Designing a minibinder against an RNA 2'-phosphotransferase

How does a small helical protein grip the end of another chain? This site, on an RNA 2'-phosphotransferase from Solibacillus, comprises the amino terminus, the start of a helix and nearby loops. It mixes greasy side chains, charges and exposed backbone, and a binder must compensate for the water it displaces from each polar group. All structures and binding outcomes here come from computer prediction, and none has been measured.

Target sequence: MTVSIGFYKKIYNWIMSEAKNEVIYRPFILDGNPYKSRLFLVGSNAIPFFKVEQGSEKGFADALLNRDLMEDLYNSEVQHAPREFKGSLHFAKWLQKELNETAVYTSLNTYQVESADELKEVKKENPEAFARGQVIFDEVLNEFQPEIIVLQGTAALNQFKAMYAEQLVIYNSTITKVQHLEAEGAFAEMLDHNGKKVHIFATRSMSYFGKDGSKFECFKNKICEILDN

Starting binder, 77 residues: MTLDDIVRALLRSDDFDDKTREKLSNILYQIAIVYGEPDKDFTLEEFLEFIKRVFERYGDEELYKKLVDFVKKAFEQ

Co-folded model of the target and the binder:
């Protein structure tokens, strides 16, 4: 068991829609003990890998907590998995091998849609479901309390800055583009609900990470510097 | 303090290696299933009584003592 008893019960309630009795949210994908994971890797929205069939909701919830089960599901759907997720698996291997670290993989809105543009349509058509997707992210953040948040891609960066505008301390407001922020290391910080400092990074989508992250060397060095490895 | 609070503190703690932490969290989860009230507030004495009863079945005296010490620390904050 990698989560608390009460939190396990929350997962099932989170993944389900209120009205349709179907899975529409993916709050995270875990890689090890999330309470010991120092890093969140955060996208804009939860890009779906597959449709969860009715009656398979518990199996999906269990796979959120068990990386091996999720990888088995992912491998059966490899030609349908997004490049960003494939890149995040390579990032996870680098993080574990080089730093002996694990991460929580999540999104600023946990509603499963193909893109940030489709997420905007959800906001127009069902603002309550959109808002719940953001609330679930904030609850996951408060539960697992990372030291580092890595925002991958411009859509995630912009959403995070909007959601946490009052808490963020941005070190250099003249640098705004992801490709430039990626070289800065932590470009901002904030205090979480418990007063813990969180370092905020931005980087390109992990779809560009490749097998060994050779194009991400500056970013990888900055991560190593803050994690003391 | 609830059973869930103790499990959360355990999962965050550096006091145990990964295998021991997982084993202890699974033991406490089984207590929650049998007891049926995972969000009930327990006194330290009540919690130690439940741990004692569970570990009588496991027979791991060293692990039991470590968990007792951890729980006492958690109640002290």
């Amino acid at each position: 068991m990698t989560v608390s008893i009460g939190f396990y019960k929350k997962i099932y309630n989170w993944i389900m829609s209120e009205a349709k009795n179907e899975v529409i949210y993916r709050p995270f994908i875990l890689d090890g003990n999330p309470y010991k994971s120092r890093l969140f890797l955060v996208g804009s929205n939860a890009i779906p890998f597959f449709k969860v069939e009715q009656g398979s909701e518990k199996g999906f919830a269990d796979a959120l907590l068990n990386r091996d089960l999720m990888e088995d599901l992912y491998n059966s759907e490899v030609q349908h998995a997004p490049r960003e997720f494939k890149g995040s698996l390579h990032f996870a291997k680098w993080l574990q091998k080089e730093l002996n670290e694990t991460a929580v993989y999540t999104s600023l809105n946990t509603y499963q849609v193909e893109s940030a543009d489709e997420l905007k349509e959800v906001k127009k058509e069902n603002p309550e479901a959109f808002a719940r997707g953001q609330v679930i992210f904030d609850e996951v953040l408060n539960e697992f309390q990372p030291e580092i948040i890595v925002l991958q891609g411009t859509a995630a960066l912009n959403q995070f800055k909007a959601m946490y505008a009052e808490q963020l301390v941005i070190y250099n407001s003249t640098i705004t583009k992801v490709q430039h922020l990626e070289a800065e290391g932590a470009f901002a910080e904030m205090l979480d609900h418990n007063g813990k400092k969180v370092h905020i990074f931005a980087t390109r989508s992990m779809s560009y990470f490749g097998k060994d992250g050779s194009k991400f060397e500056c970013f990888k060095n900055k991560i190593c510097e803050i994690l003391d490895n | 303090m609830t059973l869930d609070d103790i499990v959360r503190a355990l999962l965050r703690s550096d006091d145990f290696d990964d295998k021991t932490r997982e084993k202890l969290s699974n033991i406490l989860y089984q207590i929650a299933i049998v007891y049926g009230e995972p969000d009930k507030d327990f006194t330290l004495e009540e919690f130690l009584e439940f741990i004692k009863r569970v570990f009588e079945r496991y027979g791991d005296e060293e692990l039991y003592k470590k968990l007792v010490d951890f729980v006492k620390k958690a109640f002290e904050q």

Each variant is made from and compared with the baseline, the best design so far. Mutations always refer to the binder.

1. L11->V and Y29->V shrink two side chains. L11, in the first helix, packs against target V3 and Y35 and hydrogen-bonds through its backbone to target N33. Y29, in the second helix, rests on target M1 and I5. The pair is predicted to be very harmful and is dropped. No reliable bound arrangement emerges. Lost nonpolar surface is a plausible cause, but neither mutation can be blamed individually.

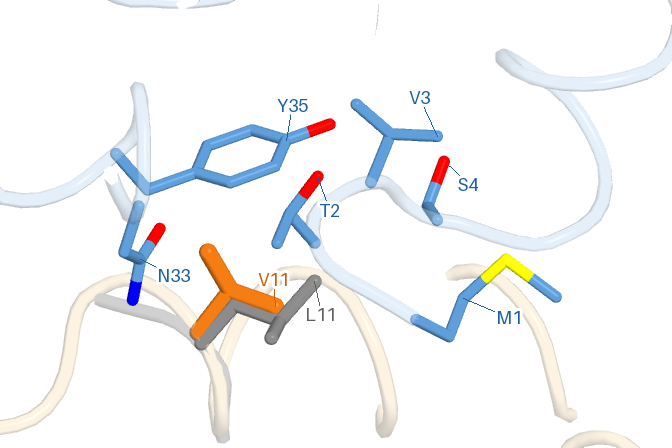
L11->V is overlaid on the baseline pose near target V3, N33 and Y35, with the old side chain gray, the new one orange and target residues blue. Only one of the repeated predictions is pictured each time, with dashes for its possible hydrogen bonds; the text goes by what most predictions agree on, which may be fewer bonds.

2. L3->Q replaces a first-helix leucine lying against target I5, while E22->A removes a second-helix charge with no regular partner. The combination is predicted to be harmless but brings no gain, so the baseline stays. Q3 only grazes target S4 and I5, A22 has no steady contact, and neighboring interactions shift a little. Neither original side chain appears essential.

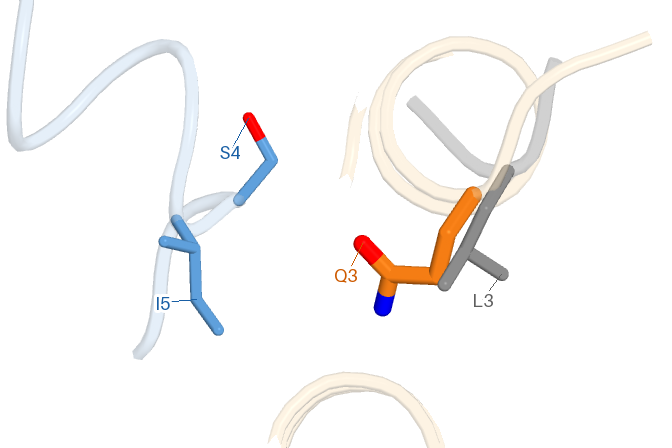
L3->Q is shown with target S4 and I5.

3. R8->F and D14->E alter two charged residues. R8, in the first helix, hydrogen-bonds to target S4 and forms a salt bridge with target E143, while loop residue D14 pairs with target K36. This variant is a far poorer predicted binder, lacks a dependable docking position, and is discarded. Phenylalanine cannot replace arginine's polar interactions, whereas glutamate keeps aspartate's charge, so R8->F is the likelier culprit, though it is not isolated.

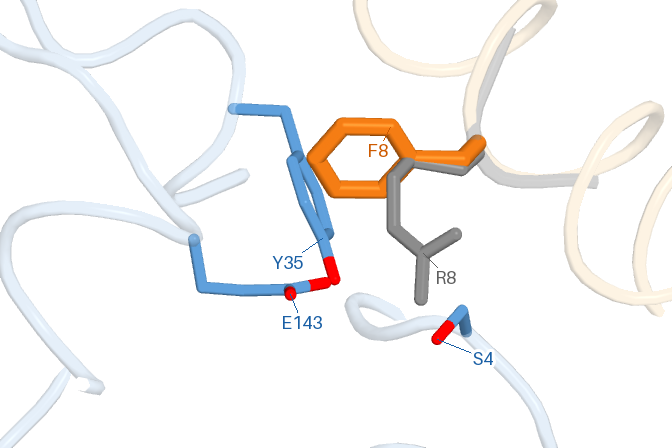
R8->F is superimposed on the baseline pose beside target S4, Y35 and E143.

4. V7->S puts a hydroxyl where a first-helix valine packs against target S4 and I5. The mutation is predicted to be helpful and enters the baseline. S7 still touches target I5 and now hydrogen-bonds to its backbone. Binder D4 also gains packing on target G6, and binder Y29 on target Y8. Backbone groups at the start of a helix lack their usual partners, and serine probably supplies one while leaving room for a close approach.

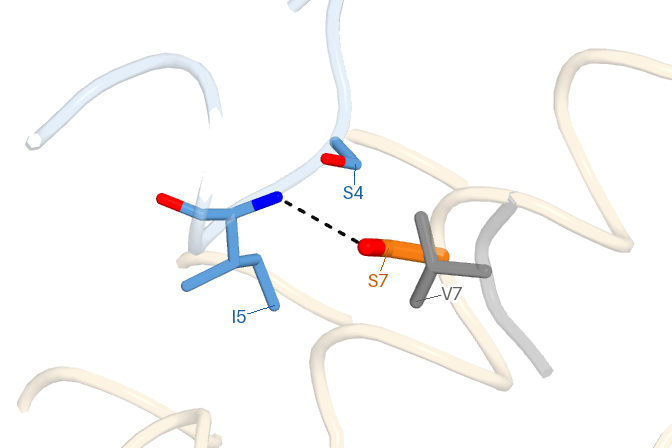
V7->S is shown with target S4 and I5.

5. P38->S and K40->R lie in the loop after the second helix. P38 leans on target I5, and K40 has no lasting target contact. The result is a better predicted binder, and both mutations are carried forward. S38 just brushes target K9, while R40 remains unengaged. These contacts do not explain the gain, although replacing proline might let the loop settle more comfortably.

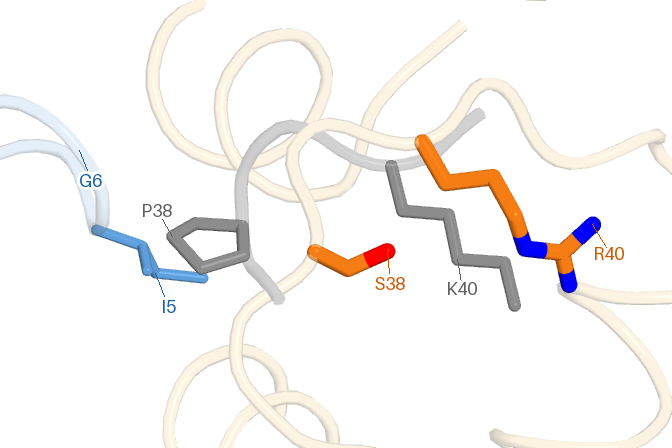
P38->S and K40->R are shown with target I5 and G6.

6. S38->Y places an aromatic ring at that same loop position, where serine makes only glancing contact with target K9. The prediction marks it as harmful, so serine stays. Y38 packs against target I5, G6 and K9, yet the extra contact does not pay. A bulky ring here may strain the loop or shift the binder's seating.

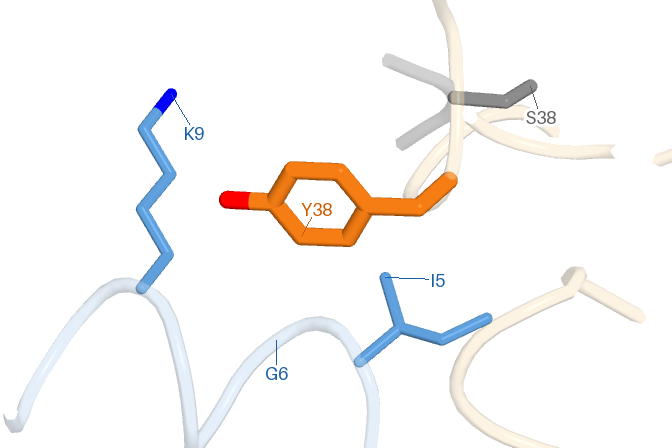
S38->Y is shown with target I5, G6 and K9.

7. S7->T, R8->H and E22->F come together. S7 bonds to the backbone of target I5, R8 engages target S4 and E143, and E22 skims target M1 and T2. The variant is a much poorer predicted binder and is set aside. T7 packs but loses the hydrogen bond. H8 hydrogen-bonds to target S4 and E143 without a salt bridge, and F22 lies against target M1 and T2. The polar losses may outweigh the added packing, but their shares are unknown.

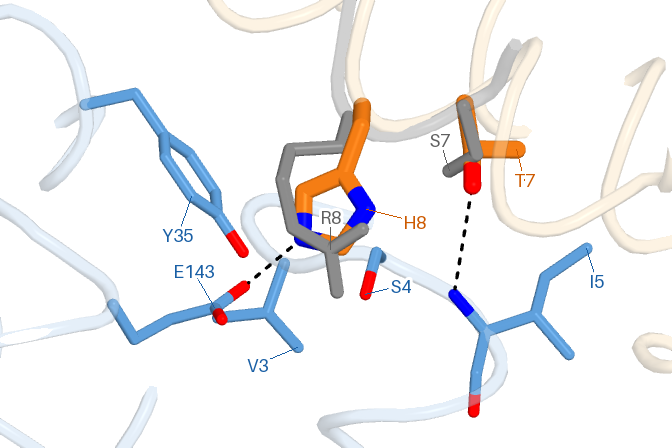
R8->H and S7->T are shown with target S4, I5, Y35 and E143.

8. L28->A trims a second-helix leucine that scarcely reaches target I5. This is predicted to be strongly harmful, and leucine is retained. A28 makes the same marginal contact, and binder R8 even gains packing on target Y35, so the interface offers no clear explanation. L28 may instead support the binder's own fold, holding the contact residues in position.

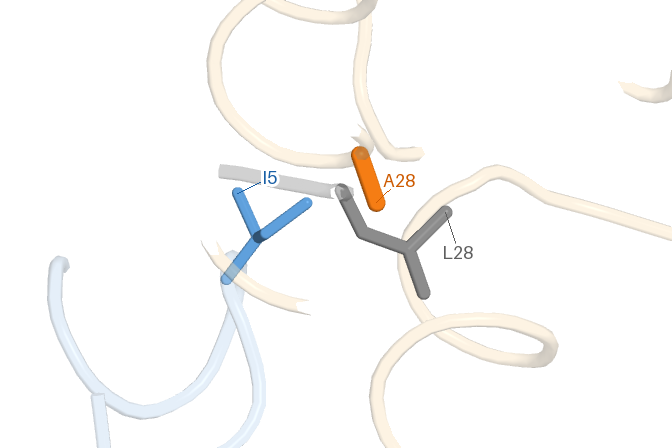
L28->A is shown with target I5.

9. L3->W, D4->L and R8->E remodel the first helix. L3 lightly touches target I5. D4 hydrogen-bonds to target S4 and the backbone of target I5 and G6, and R8 pairs with target E143. Together they are predicted to be very harmful and are rejected. The complex cannot be modelled with confidence. Leucine cannot cap the target helix as aspartate does, and E8 would face a like charge. Either could account for the result, as could the bulk of W3.

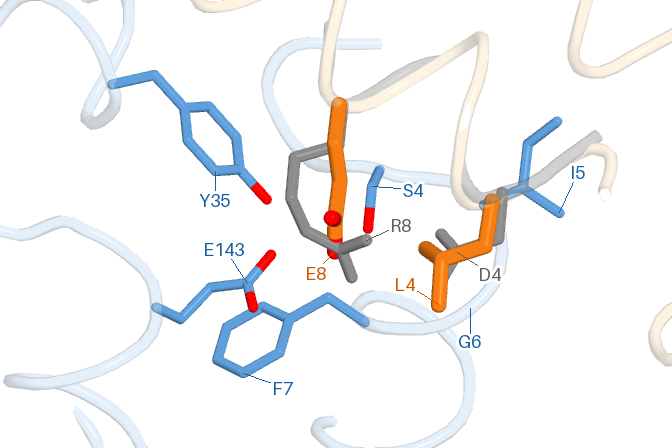
D4->L and R8->E are overlaid on the baseline pose near target S4, I5, G6 and E143.

10. S13->L, D14->F and E37->F make two loops greasier. S13 grazes target K36, D14 forms a salt bridge with it, and E37 is at the fringe of target K9. A poorer predicted binder results, leaving the baseline unchanged. L13 and F14 make backbone hydrogen bonds to target K36 and N33, respectively, and F37 packs on target I5 and K9. However, the salt bridge disappears, as does the bond from binder D4 to target I5. Removing acids near target lysines is plausibly a bad trade.

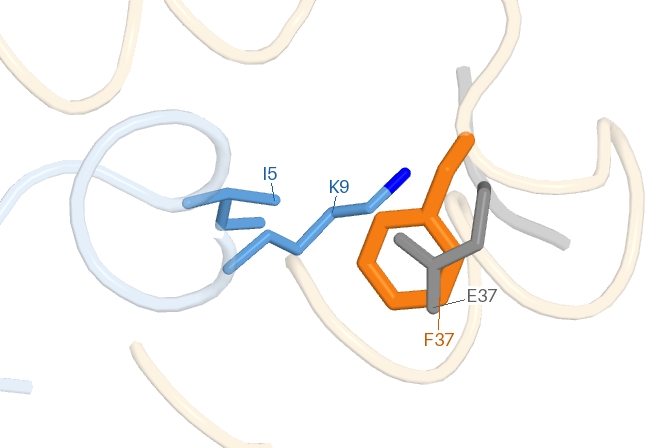
E37->F is shown with target I5 and K9.

11. S25->N, I33->K and A74->L are next. S25, in the second helix, hydrogen-bonds to the backbone of target M1. Neither I33 in that helix nor A74 in the fourth has a steady target contact. The set is predicted to be helpful, and all three join the baseline. N25 bonds to the backbone of both target M1 and V3, while K33 and L74 stay out of contact. An amide can donate and accept hydrogen bonds, which suits an exposed chain, but the other mutations may contribute indirectly.

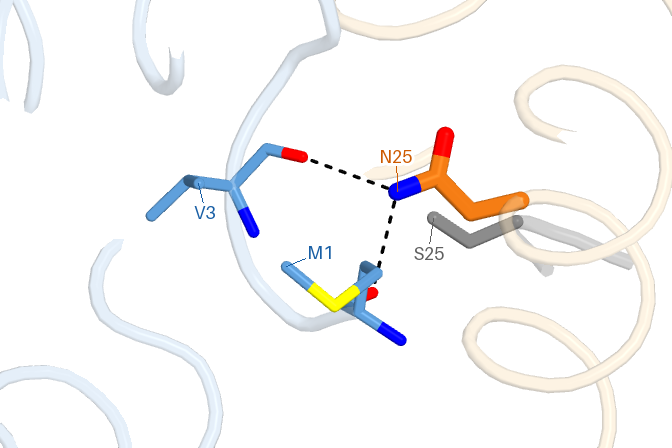
S25->N is shown with target M1 and V3.

12. L11->F accompanies V34->L and E49->A. L11 now sits against target T2, V3 and Y35, whereas V34 and E49, in the second and third helices, have no regular target partner. This variant is a far poorer predicted binder and is not kept. F11 preserves its packing and extends it to target N33, while L34 and A49 remain unengaged. Binder N26 and Y29 lose hydrogen bonds to the target's terminal backbone, suggesting that one or more mutations disturb the second helix's fit.

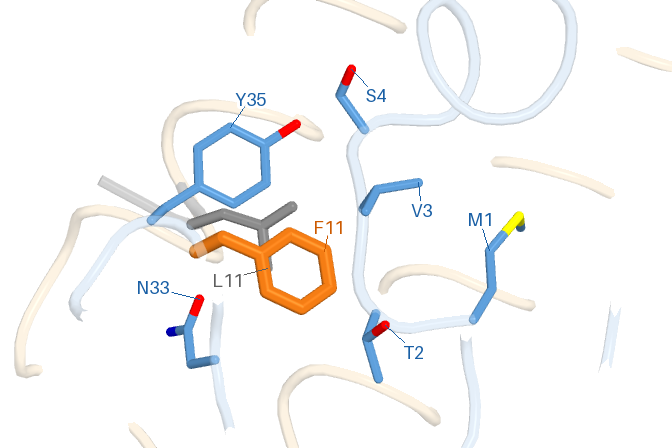
L11->F is shown with target T2, V3, N33 and Y35.

13. L11->F is paired with Y29->A. L11 contacts target T2, V3 and Y35. In this baseline, Y29 covers target M1, S4, I5 and Y8 and bonds to the backbone of target V3 and S4. The pair is predicted to be harmful, so the baseline holds. F11 adds packing on target N33, but A29 hardly reaches target I5. Binder D4 and R8 also lose hydrogen bonds to target I5 and S4, respectively. Either mutation could be responsible.

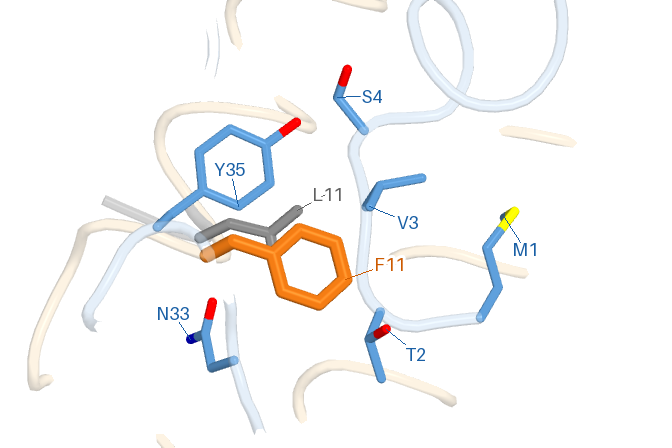
L11->F is shown among target T2, V3, N33 and Y35.

14. S7->Q lengthens the polar residue that packs on target S4 and I5 and bonds to the latter's backbone. The outcome is a much poorer predicted binder, and serine remains. Q7 keeps the hydrogen bond but loses packing on target I5, while binder D4 and R8 lose their bonds to target I5 and S4. Considered alongside valine and threonine, this suggests that position 7 needs both polarity and very little bulk.

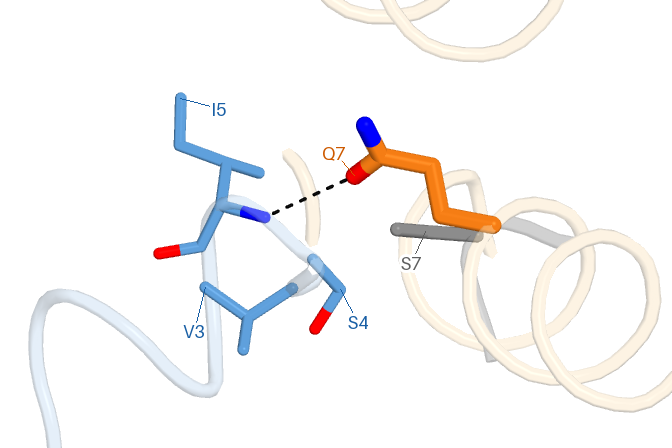
S7->Q is shown with target V3, S4 and I5.

15. L11->F now stands alone, replacing the leucine against target T2, V3 and Y35. It is predicted to be severely harmful and is discarded. F11 keeps those contacts, but binder D4 again loses its bond to target I5, and binder R8 lets go of target S4. The ring probably nudges the first helix out of place. This mutation could suffice to explain variants 12 and 13. The milder loss in 13 also leaves the importance of Y29 unsettled.

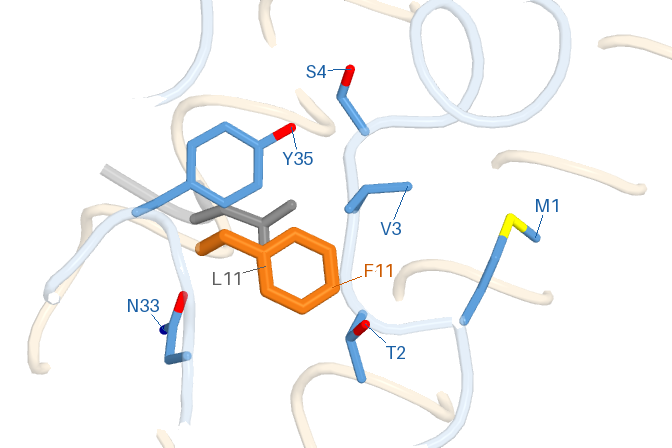
L11->F is shown beside target V3, S4, N33 and Y35.

The best design is variant 11, a far better predicted binder than the start, with a confidently modelled interface. It carries V7->S, S25->N, I33->K, P38->S, K40->R and A74->L.

Final sequence: MTLDDISRALLRSDDFDDKTREKLNNILYQIAKVYGESDRDFTLEEFLEFIKRVFERYGDEELYKKLVDFVKKLFEQ

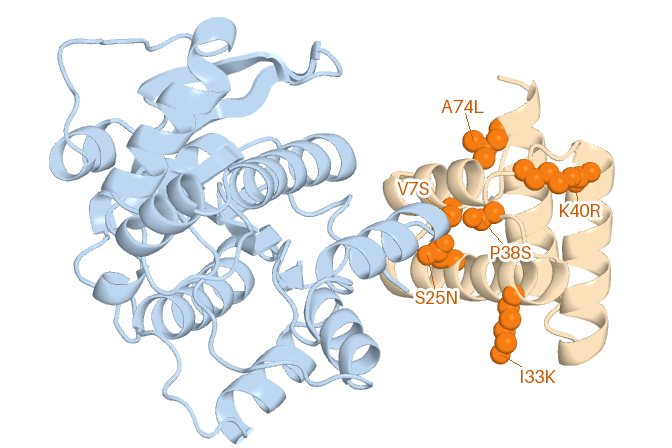
The final complex is shown with the target pale blue, the binder pale orange and side chains that differ from the start as orange spheres.

For this target, the predictions favor compact polar side chains facing exposed backbone. Binder D4 and S7 meet the start of the target helix, while N25, N26 and Y29 bond along the terminal segment. Serine at 7 has the clearest support, because it helps on its own. The favored designs also keep complementary charges, with binder R8 opposite target E143 and D14 opposite target K36, although neither is tested alone. Binder R12 adds packing on target Y35 and bonds to nearby backbone.

The predictions also favor leucine at binder position 11, against target V3 and Y35, and at 28, possibly for structural support. Position 38 suits a small residue, and its serine ends up packing on target I5 and hydrogen-bonding to target K9. They argue against a long side chain at 7, aromatic bulk at 11 or 38, alanine at 28, and added packing that comes at the expense of the polar network around target S4 and I5.